# Designing a minibinder against an RNA 2',3'-cyclic phosphodiesterase

A surface that mixes charged side chains with aromatic and aliphatic ones poses a chemical problem: covering its nonpolar parts also strips water from nearby charges, which then need new partners. The target here, an RNA 2',3'-cyclic phosphodiesterase from the TACK group of archaea, presented such a surface, rich in arginine and lysine. All structures and effects on binding below are presumably reasonable guesses from computation, and none was measured.

Target sequence: MPNKRYVKKNIMRTFVAIEVSDQNVLNSISHVQSELSIKAKPVELHNMHFTVQFLGEISEEMTRKISDALNSLEFTPFLISFVGIGVFPKPSFPRVIWIGTNEGVNELEKLAEMIRTKLSHLGFRPDKKFKPHVTIFRVKNKIEGISDKLEKFSSYSFGKQMIYEIKLKKSELTPDGPIYTDLLVVKGKK

The starting binder had 66 residues and three helices: ISDETLKDLAMGVVFDRYESLGVEPDEEDLFEELLEVTENYGFSVDDEETRKRVREALIKEVKKYQ

Co-folded model of the target and the binder:
């Protein structure tokens, strides 16, 4: 049977991301995904990222303008550590389980603000202050004992990654979750 | 547009905005986005009955975060 993928033309659902790509970090995430032993959908390792800004449904013309703005970005690569686990909206009713950052978070927040400022000139209003997090589970059903599991990993270190690049990504909605593809890669400069 | 497809689209839109924002999105903003997504996936949203179904699917998904 054909895939249940939905087909669109000339309009792309897009977001700006910073990917998790360090293999040791990804292995640590995979380990914790298994160790938590919860009834939730794990995010696939190749989909691990920070969402800097979700842009929504974007025309081909606007995509070119976004790409030009992002290509003008200049930043120096920096090291970031991944530490701890949390949820949205709250521990008693989690829908998203995520991992946080510690070392390098100021540099990450500055980069995110630079990106958001450039996009604001194209009419993309900054929403809330950027809160760095990487989603590792989507939760559909109630999870028992989640508070105890969160506390166990509250200081857990997933490792470190050098942040060299940002991406503009396309998101395709499917019944089995989103499919991401790269639209643009912007590398940091020394 | 089938109820299953509407549910899938609503689920994706609501998740993306809740996850990216970390707080509750404006419901009317979500509705306008879901209409746009539905149309961009090839389904007409011009008639009142379809728009009503889109809003109902949205509200159902938003309740999962409340």
């Amino acid at each position: 049977m054909p895939n249940k993928r939905y087909v669109k033309k000339n309009i792309m659902r897009t977001f700006v991301a910073i990917e998790v790509s360090d293999q040791n970090v990804l292995n640590s995430i995979s380990h914790v995904q298994s160790e938590l032993s919860i009834k939730a959908k794990p995010v696939e390792l190749h989909n691990m990222h920070f969402t800097v800004q979700f842009l929504g449904e974007i025309s081909e013309e606007m995509t070119r303008k976004i790409s030009d703005a992002l290509n003008s970005l200049e930043f120096t690569p920096f090291l970031i550590s991944f530490v701890g686990i949390g949820v949205f909206p709250k521990p008693s009713f989690p829908r998203v389980i995520w991992i946080g950052t510690n070392e390098g978070v100021n540099e990450l927040e500055k980069l995110a603000e630079m990106i958001r400022t450039k996009l604001s000139h194209l009419g993309f209003r900054p929403d809330k202050k950027f809160k760095p997090h990487v989603t590792i589970f989507r939760v559909k059903n109630k999870i028992e004992g989640i508070s105890d599991k969160l506390e166990k990993f509250s200081s857990y270190s997933f490792g470190k990654q050098m942040i060299y690049e940002i991406k503009l990504k396309k998101s395709e909605l499917t019944p089995d979750g989103p499919i991401y593809t790269d639209l643009l890669v912007v590398k940091g400069k020394k | 547009i089938s109820d299953e497809t509407l549910k899938d689209l609503a689920m994706g839109v609501v998740f993306d905005r809740y996850e990216s924002l970390g707080v509750e999105p404006d419901e009317e903003d979500l509705f306008e986005e879901l209409l746009e997504v539905t149309e961009n996936y090839g389904f007409s949203v011009d008639d009142e009955e379809t728009r009503k179904r889109v809003r109902e699917a949205l509200i159902k998904e938003v309740k999962k975060y409340q």

Each trial changed the binder and was compared with the parent sequence, the best design up to that point.

## Trial 1: E36A

Predicted binding improved with E36A, which was carried forward. In helix 2, both glutamate and alanine only grazed target E57. The binder shifted, bringing its M11 against target K140 and its F15 against target V139 and K140. Removing a negative charge near another may have allowed this adjustment.

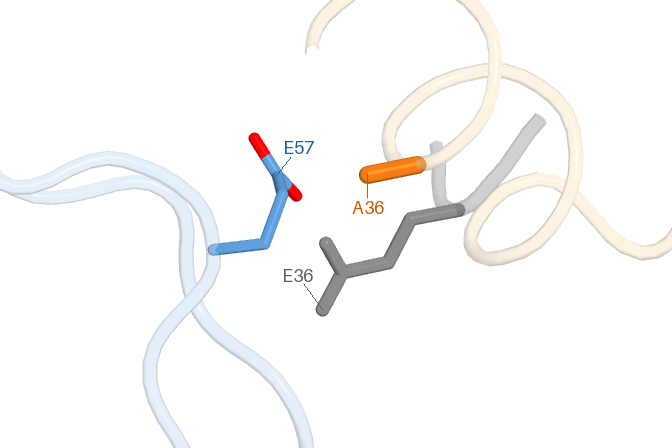
E36A near target E57, with the old side chain gray, the new one orange and target residues blue. Here and below, any dashes link polar atoms that lie close in one sampled model; the description keeps to bonds found in a majority of the models.

## Trial 2: Y18L/D29K/N40L/Q66N

Predicted affinity for Y18L/D29K/N40L/Q66N stayed about level, so the parent sequence remained. In helix 1, leucine 18 kept tyrosine's contacts with target F88, P89, R95 and V96. In helix 2, the new lysine formed a salt bridge with target D127, while N40L gave up a hydrogen bond to target E57. Q66N loosened the tail's contact with target F93. Gains and losses may have cancelled.

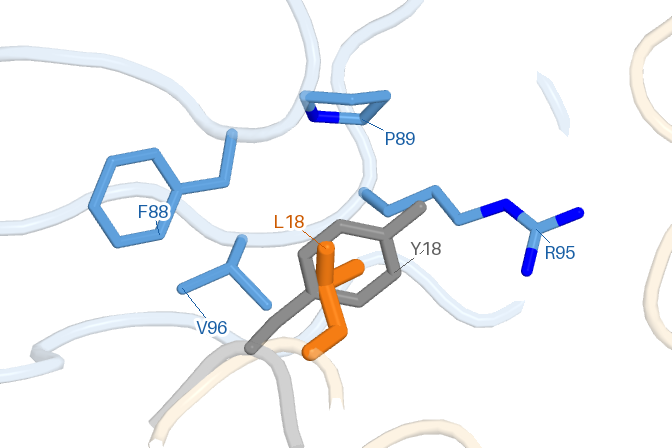
Y18L beside target F88, P89, R95 and V96.

## Trial 3: D16E/G22L

D16E/G22L hurt modelled binding and was dropped. The binder adopted a different pose. Position 16, in helix 1, exchanged its salt bridge to target R13 for one to target R95. Loop position 22, formerly just within reach of target K131 and H133, now lay against target F15, T51 and Y180. With the whole binder moved, neither change could be judged separately.

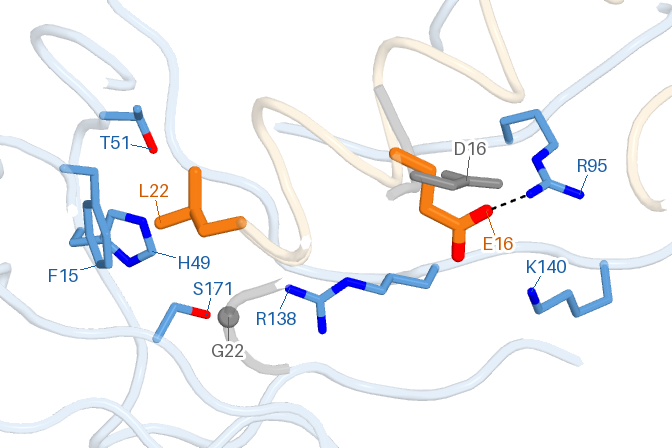
G22L and D16E, with the old binder overlaid on the new pose, near target F15, T51, R95 and R138.

## Trial 4: L9S/F15T/L21F/K64R

L9S/F15T/L21F/K64R was predicted to be strongly unfavorable and was discarded. The variant could not be placed reliably, so its contacts were unknown. Previously, binder F15 in helix 1 had covered target V96 and R138 through K140, and binder K64 had hydrogen-bonded to the target K140 backbone. Binder L9 and L21 had made only glancing contacts. Losing the aromatic ring was a plausible but unproven cause.

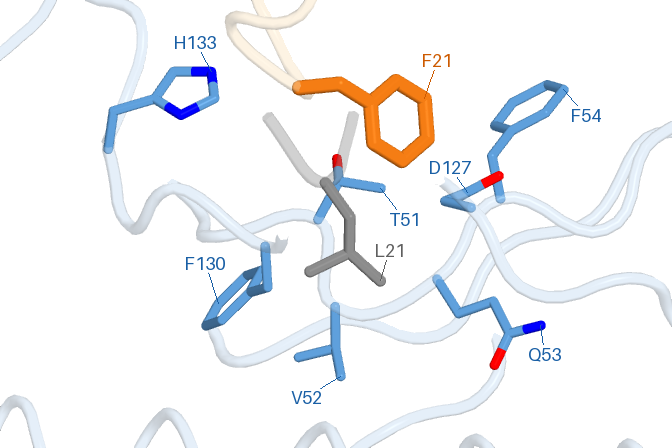
L21F overlaid on the earlier pose, near target F54, D127, F130 and H133.

## Trial 5: N40Y/E61W

With N40Y/E61W, the binder was expected to bind far less tightly, and the parent sequence stood. In a different pose, position 40 left target I11 and E57 for target N141 and K142. Binder E61, in helix 3, had formed a salt bridge and a backbone hydrogen bond with target R95, whereas tryptophan found no lasting partner. The added bulk apparently did not make up for the lost polar pairings.

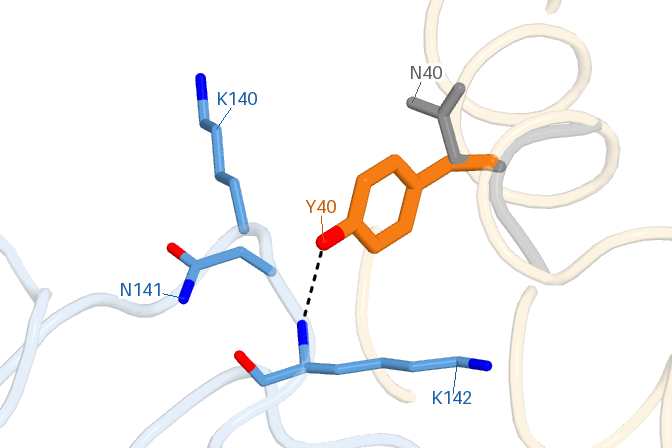
N40Y near target K140, N141 and K142, with the old binder overlaid on the new pose.

## Trial 6: D8K/G22L/A36H/Y65F

Computed binding improved with D8K/G22L/A36H/Y65F, which became the parent sequence. Leucine 22 rested against target F88, W98, K131 and H133, offering the aromatic rings a nonpolar surface that glycine lacked. Histidine 36 met target E57 more fully than alanine had. In helix 3, phenylalanine 65 kept tyrosine's contacts and added target K140, while position 8, in helix 1, stayed against target P175. No change could claim the gain alone. G22L had also appeared in trial 3, with a different companion and pose.

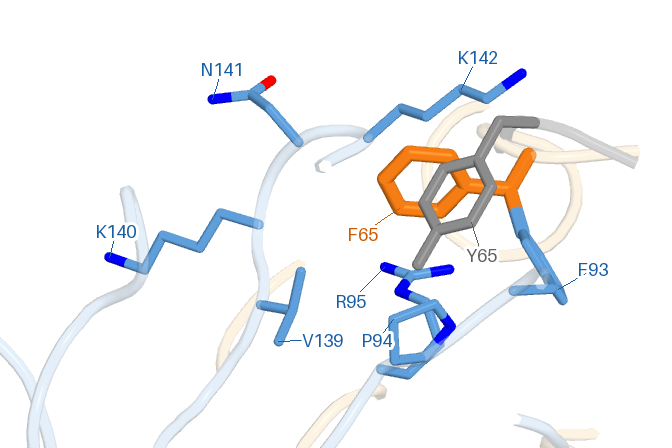
Y65F beside target F93, R95, K140, N141 and K142.

## Trial 7: Q66W

Predicted affinity declined with Q66W, which was not kept. The terminal glutamine had brushed target F93, but tryptophan made no persistent contact, and binder F15 lost touch with target V139 and K140. A large ring offers little without a surface to cover, although the contacts did not explain the distant loss.

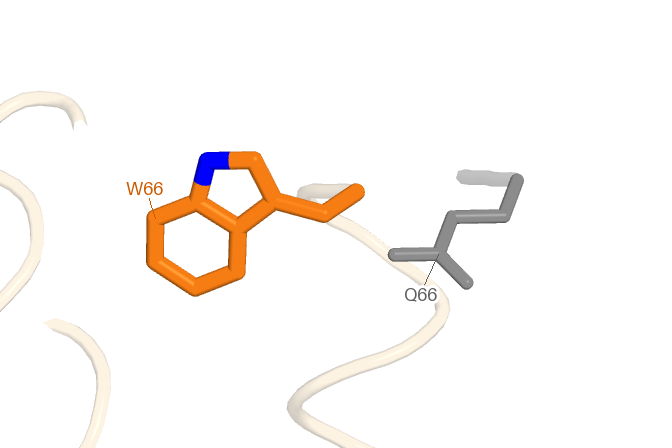
Q66W, with the old binder overlaid on the new pose and no target residue close enough to draw.

## Trial 8: Y18K

Y18K badly hurt modelled binding and was rejected. Tyrosine had lain against target F88, R95 and V96, but the lysine variant had no trustworthy placement. A positive charge probably suited neither the nonpolar residues nor the arginine. Uncharged leucine had been tolerated here, alongside other changes, in trial 2.

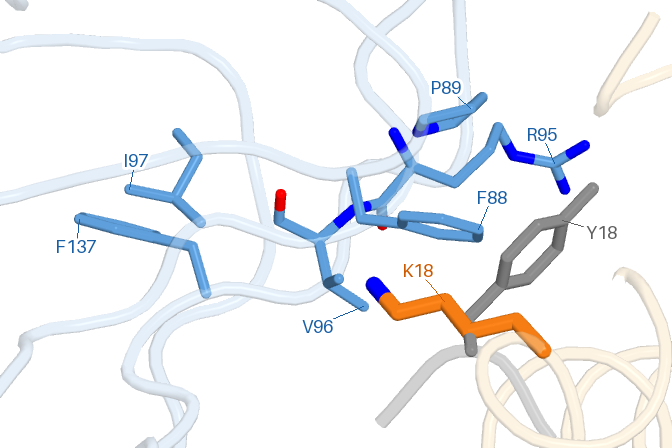
Y18K overlaid on the earlier pose, near target F88, P89, R95 and V96.

## Trial 9: M11A/Y18M/V37F/F43I

M11A/Y18M/V37F/F43I was unfavorable for predicted binding, leaving the parent sequence in place. Shortening binder M11 removed its contact with target K140, while methionine 18 preserved tyrosine's partners. In helix 2, phenylalanine 37 kept target L173 and reached target R13, as binder E33 lost close packing with that arginine. F43I removed a faint loop contact with target Y6. The cost could not be assigned to one change.

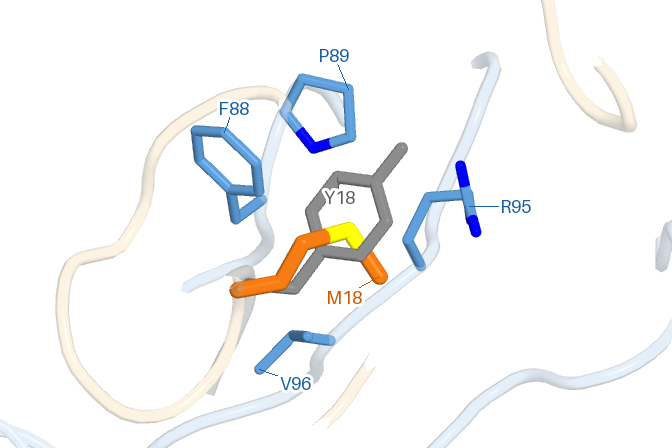
Y18M beside target F88, P89, R95 and V96.

## Trial 10: K8R/Y18M/E39A/F65L

With K8R/Y18M/E39A/F65L, the binder was expected to bind about as tightly, so the changes were not adopted. Arginine 8 added a salt bridge to target D176. Meanwhile, methionine 18 lost target V96, alanine 39 drew back from target Y6, and leucine 65 retained only target R95. The new charge pair may have offset the thinner packing.

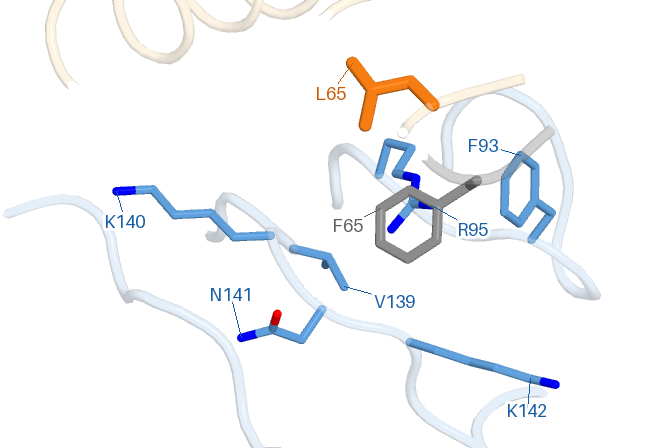
F65L near target F93, R95, K140 and K142.

## Trial 11: F15I/R17Y/V37W/S44M

Predicted binding deteriorated sharply with F15I/R17Y/V37W/S44M, which was set aside. The pose shifted, and isoleucine 15 lost target V96, V139 and K140. R17Y removed a positive charge near target R13 but found no partner, and S44M lost target Y6. Tryptophan 37 spread over target R13, E172 and L173, while binder D16 swapped its salt bridge from target R13 to R138. Several disruptions probably contributed.

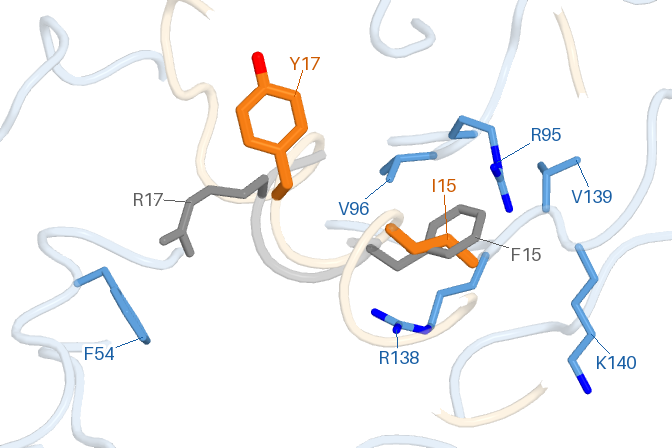
F15I and R17Y near target F54, R95, V96 and R138.

## Trial 12: Y41N

Predicted affinity rose with Y41N, giving a new parent sequence. In helix 2, tyrosine had leaned on target P175. Asparagine instead hydrogen-bonded to the target L173 backbone, and binder T5 came against the proline. Tyrosine had made such a bond in the starting design but no longer did, so the shorter amide probably fitted the current geometry better.

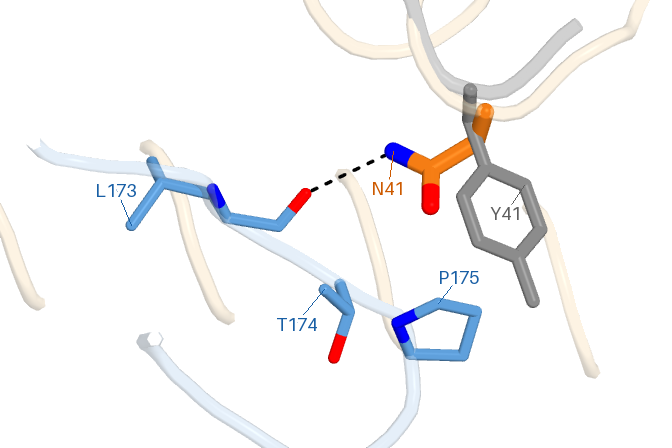
Y41N beside target L173, T174 and P175.

## Trial 13: F15W

F15W greatly hurt computed binding and was not retained. Tryptophan still touched target R95, V139 and K140 but lost target V96 and R138. This lone change suggested that shape mattered as well as aromatic character, since the larger ring apparently could not sit where phenylalanine had.

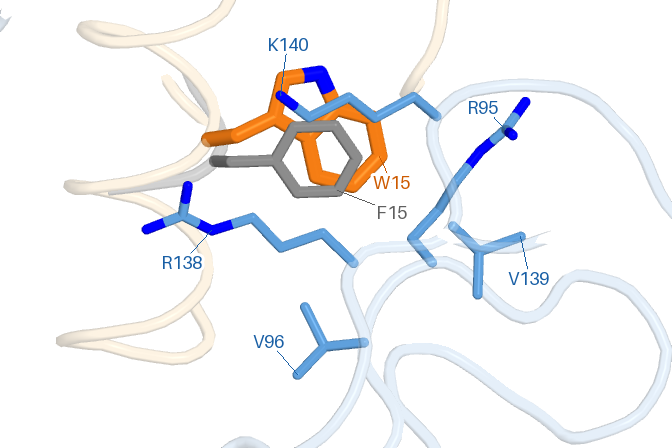
F15W among target R95, V96, R138, V139 and K140.

## Trial 14: I1M/D16E

I1M/D16E was favorable for predicted binding and was carried forward. Neither residue at position 1 engaged the target consistently. Glutamate 16 kept aspartate's salt bridge to target R13 and contact with L173, while adding contact with target F54 and a hydrogen bond to target S171. Its extra methylene plausibly supplied the reach. Unlike in trial 3, it stayed beside the original arginine.

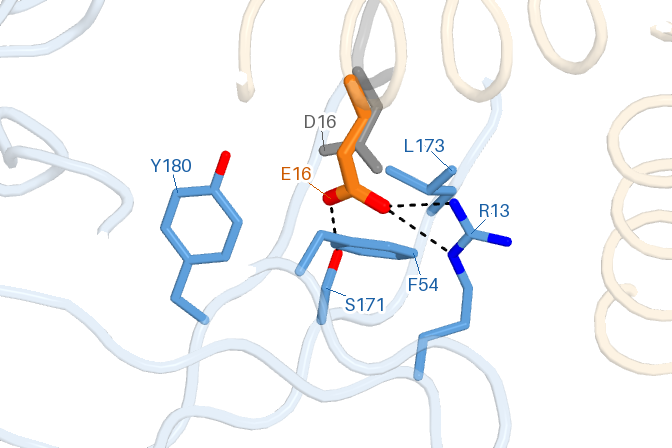
D16E near target R13, F54, S171 and L173.

## Trial 15: E16W

With E16W, the binder was expected to bind less tightly, so glutamate stayed. Tryptophan lay against target F15 and F54 but surrendered the salt bridge to target R13, the hydrogen bond to S171 and the contact with L173. Aromatic packing seemed a poor substitute for a carboxylate here.

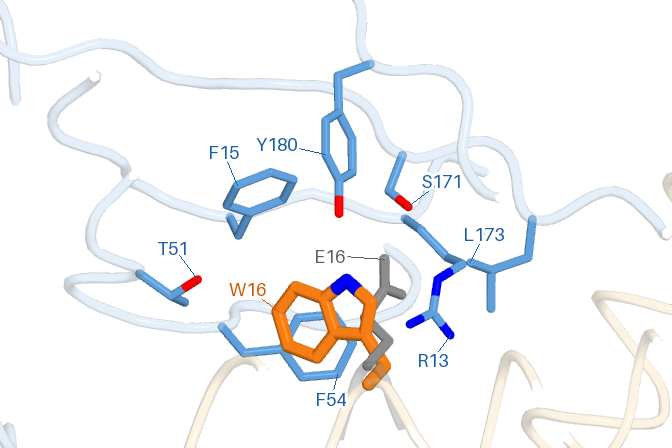
E16W near target R13, F15, F54 and S171.

## Trial 16: E16D

Modelled binding deteriorated with E16D, and the parent sequence was kept. Aspartate maintained the salt bridge to target R13 but no longer reached target F54, S171 or L173. Because the charge was unchanged, length appeared to matter. This reversal also supported glutamate as the source of the gain in trial 14.

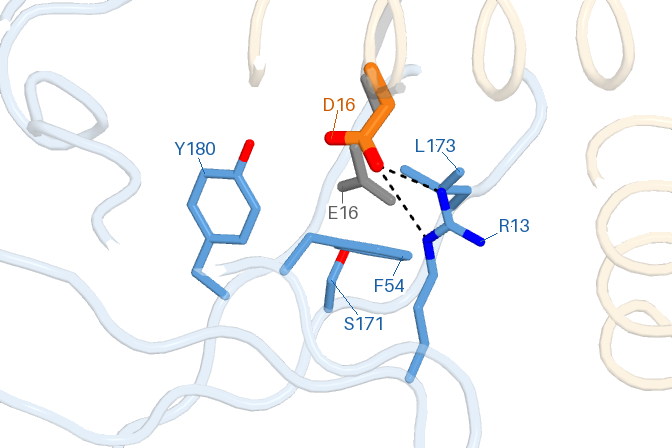
E16D near target R13, F54, S171 and L173.

## Trial 17: E19P

Predicted affinity fell with E19P, which was discarded. In helix 1, glutamate had touched target V96 and T135, formed a salt bridge with R138 and made a backbone hydrogen bond with H133. Proline only skimmed that histidine. The pose shifted, pulling binder Y18 and L22 off target F88. Proline lacks both the charge and a backbone NH, so it may have cost polar contacts and distorted the helix.

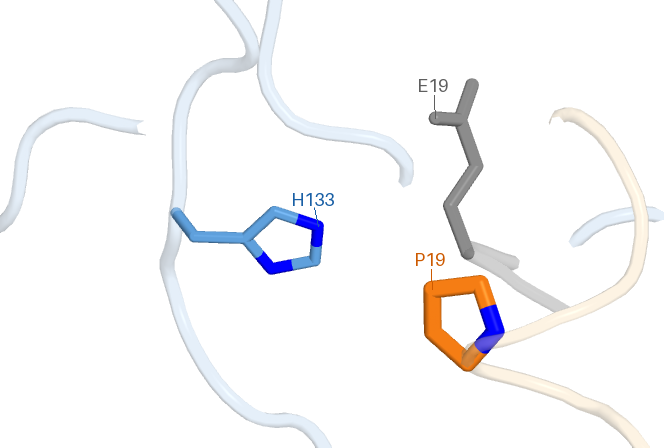
E19P near target H133, with the old binder overlaid on the new pose.

## Trial 18: K8Y/F15V/L22A/K64P

K8Y/F15V/L22A/K64P hurt predicted binding and was not adopted. In a shifted pose, tyrosine 8 added target K140, but valine 15 lost target R95 and K140, and alanine 22 lost target W98 and H133. Proline 64 moved contact from target R95 to F93, removing a like-charge pairing but possibly straining helix 3. The smaller nonpolar side chains may have contributed, though none was tested alone.

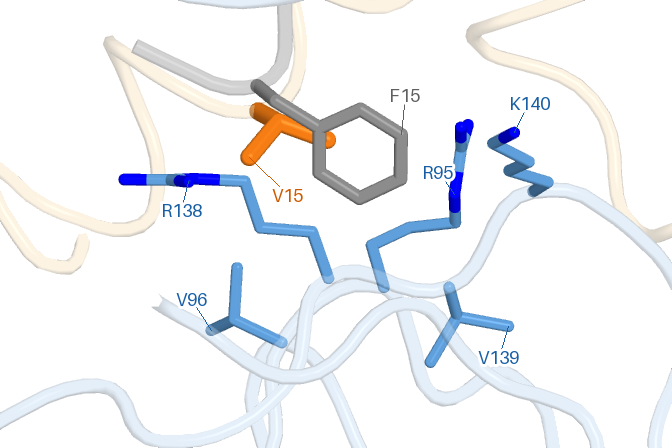
F15V near target R95, V96, R138 and K140.

## The final design

The best design came from trial 14 and carried I1M/D8K/D16E/G22L/E36H/Y41N/Y65F. It was predicted to bind far better than the start, with a confidently modelled interface.

Final sequence: MSDETLKKLAMGVVFERYESLLVEPDEEDLFEELLHVTENNGFSVDDEETRKRVREALIKEVKKFQ

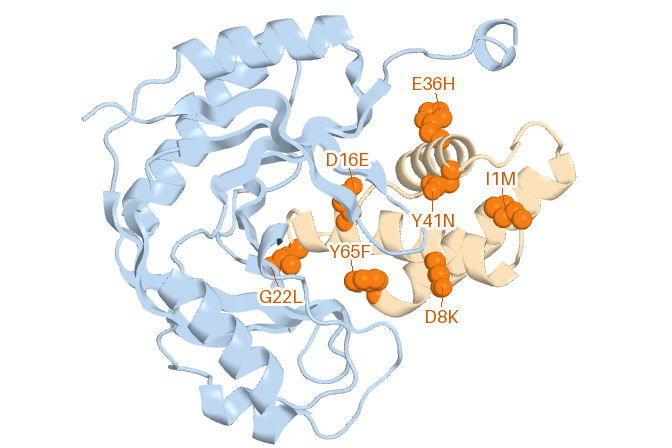
The whole final complex, with the target pale blue, the binder pale orange and side chains that differ from the start as orange spheres.

## What this target wants from a binder

The predictions favored an interface carried mainly by helix 1. They preferred phenylalanine at binder position 15, against target R95, V96, R138 and K140, and an uncharged, largely nonpolar residue at 18, beside target F88. Glutamate suited position 16, reaching target R13 and S171, and position 19, pairing with target R138. In helix 2, they favored asparagine at 41, bonded to the target L173 backbone.

Leucine 22 against target F88 and W98, histidine 36 beside target E57, and phenylalanine 65 near target F88, P89 and R95 had less direct support, having arrived together.

The predictions argued against lysine at 18, proline at 19, aspartate at 16, and tryptophan at 15, 16 or 66. Smaller residues at 15 also fared poorly, though always alongside other changes. Overall, they favored side chains matched in length and shape to their partners over added bulk.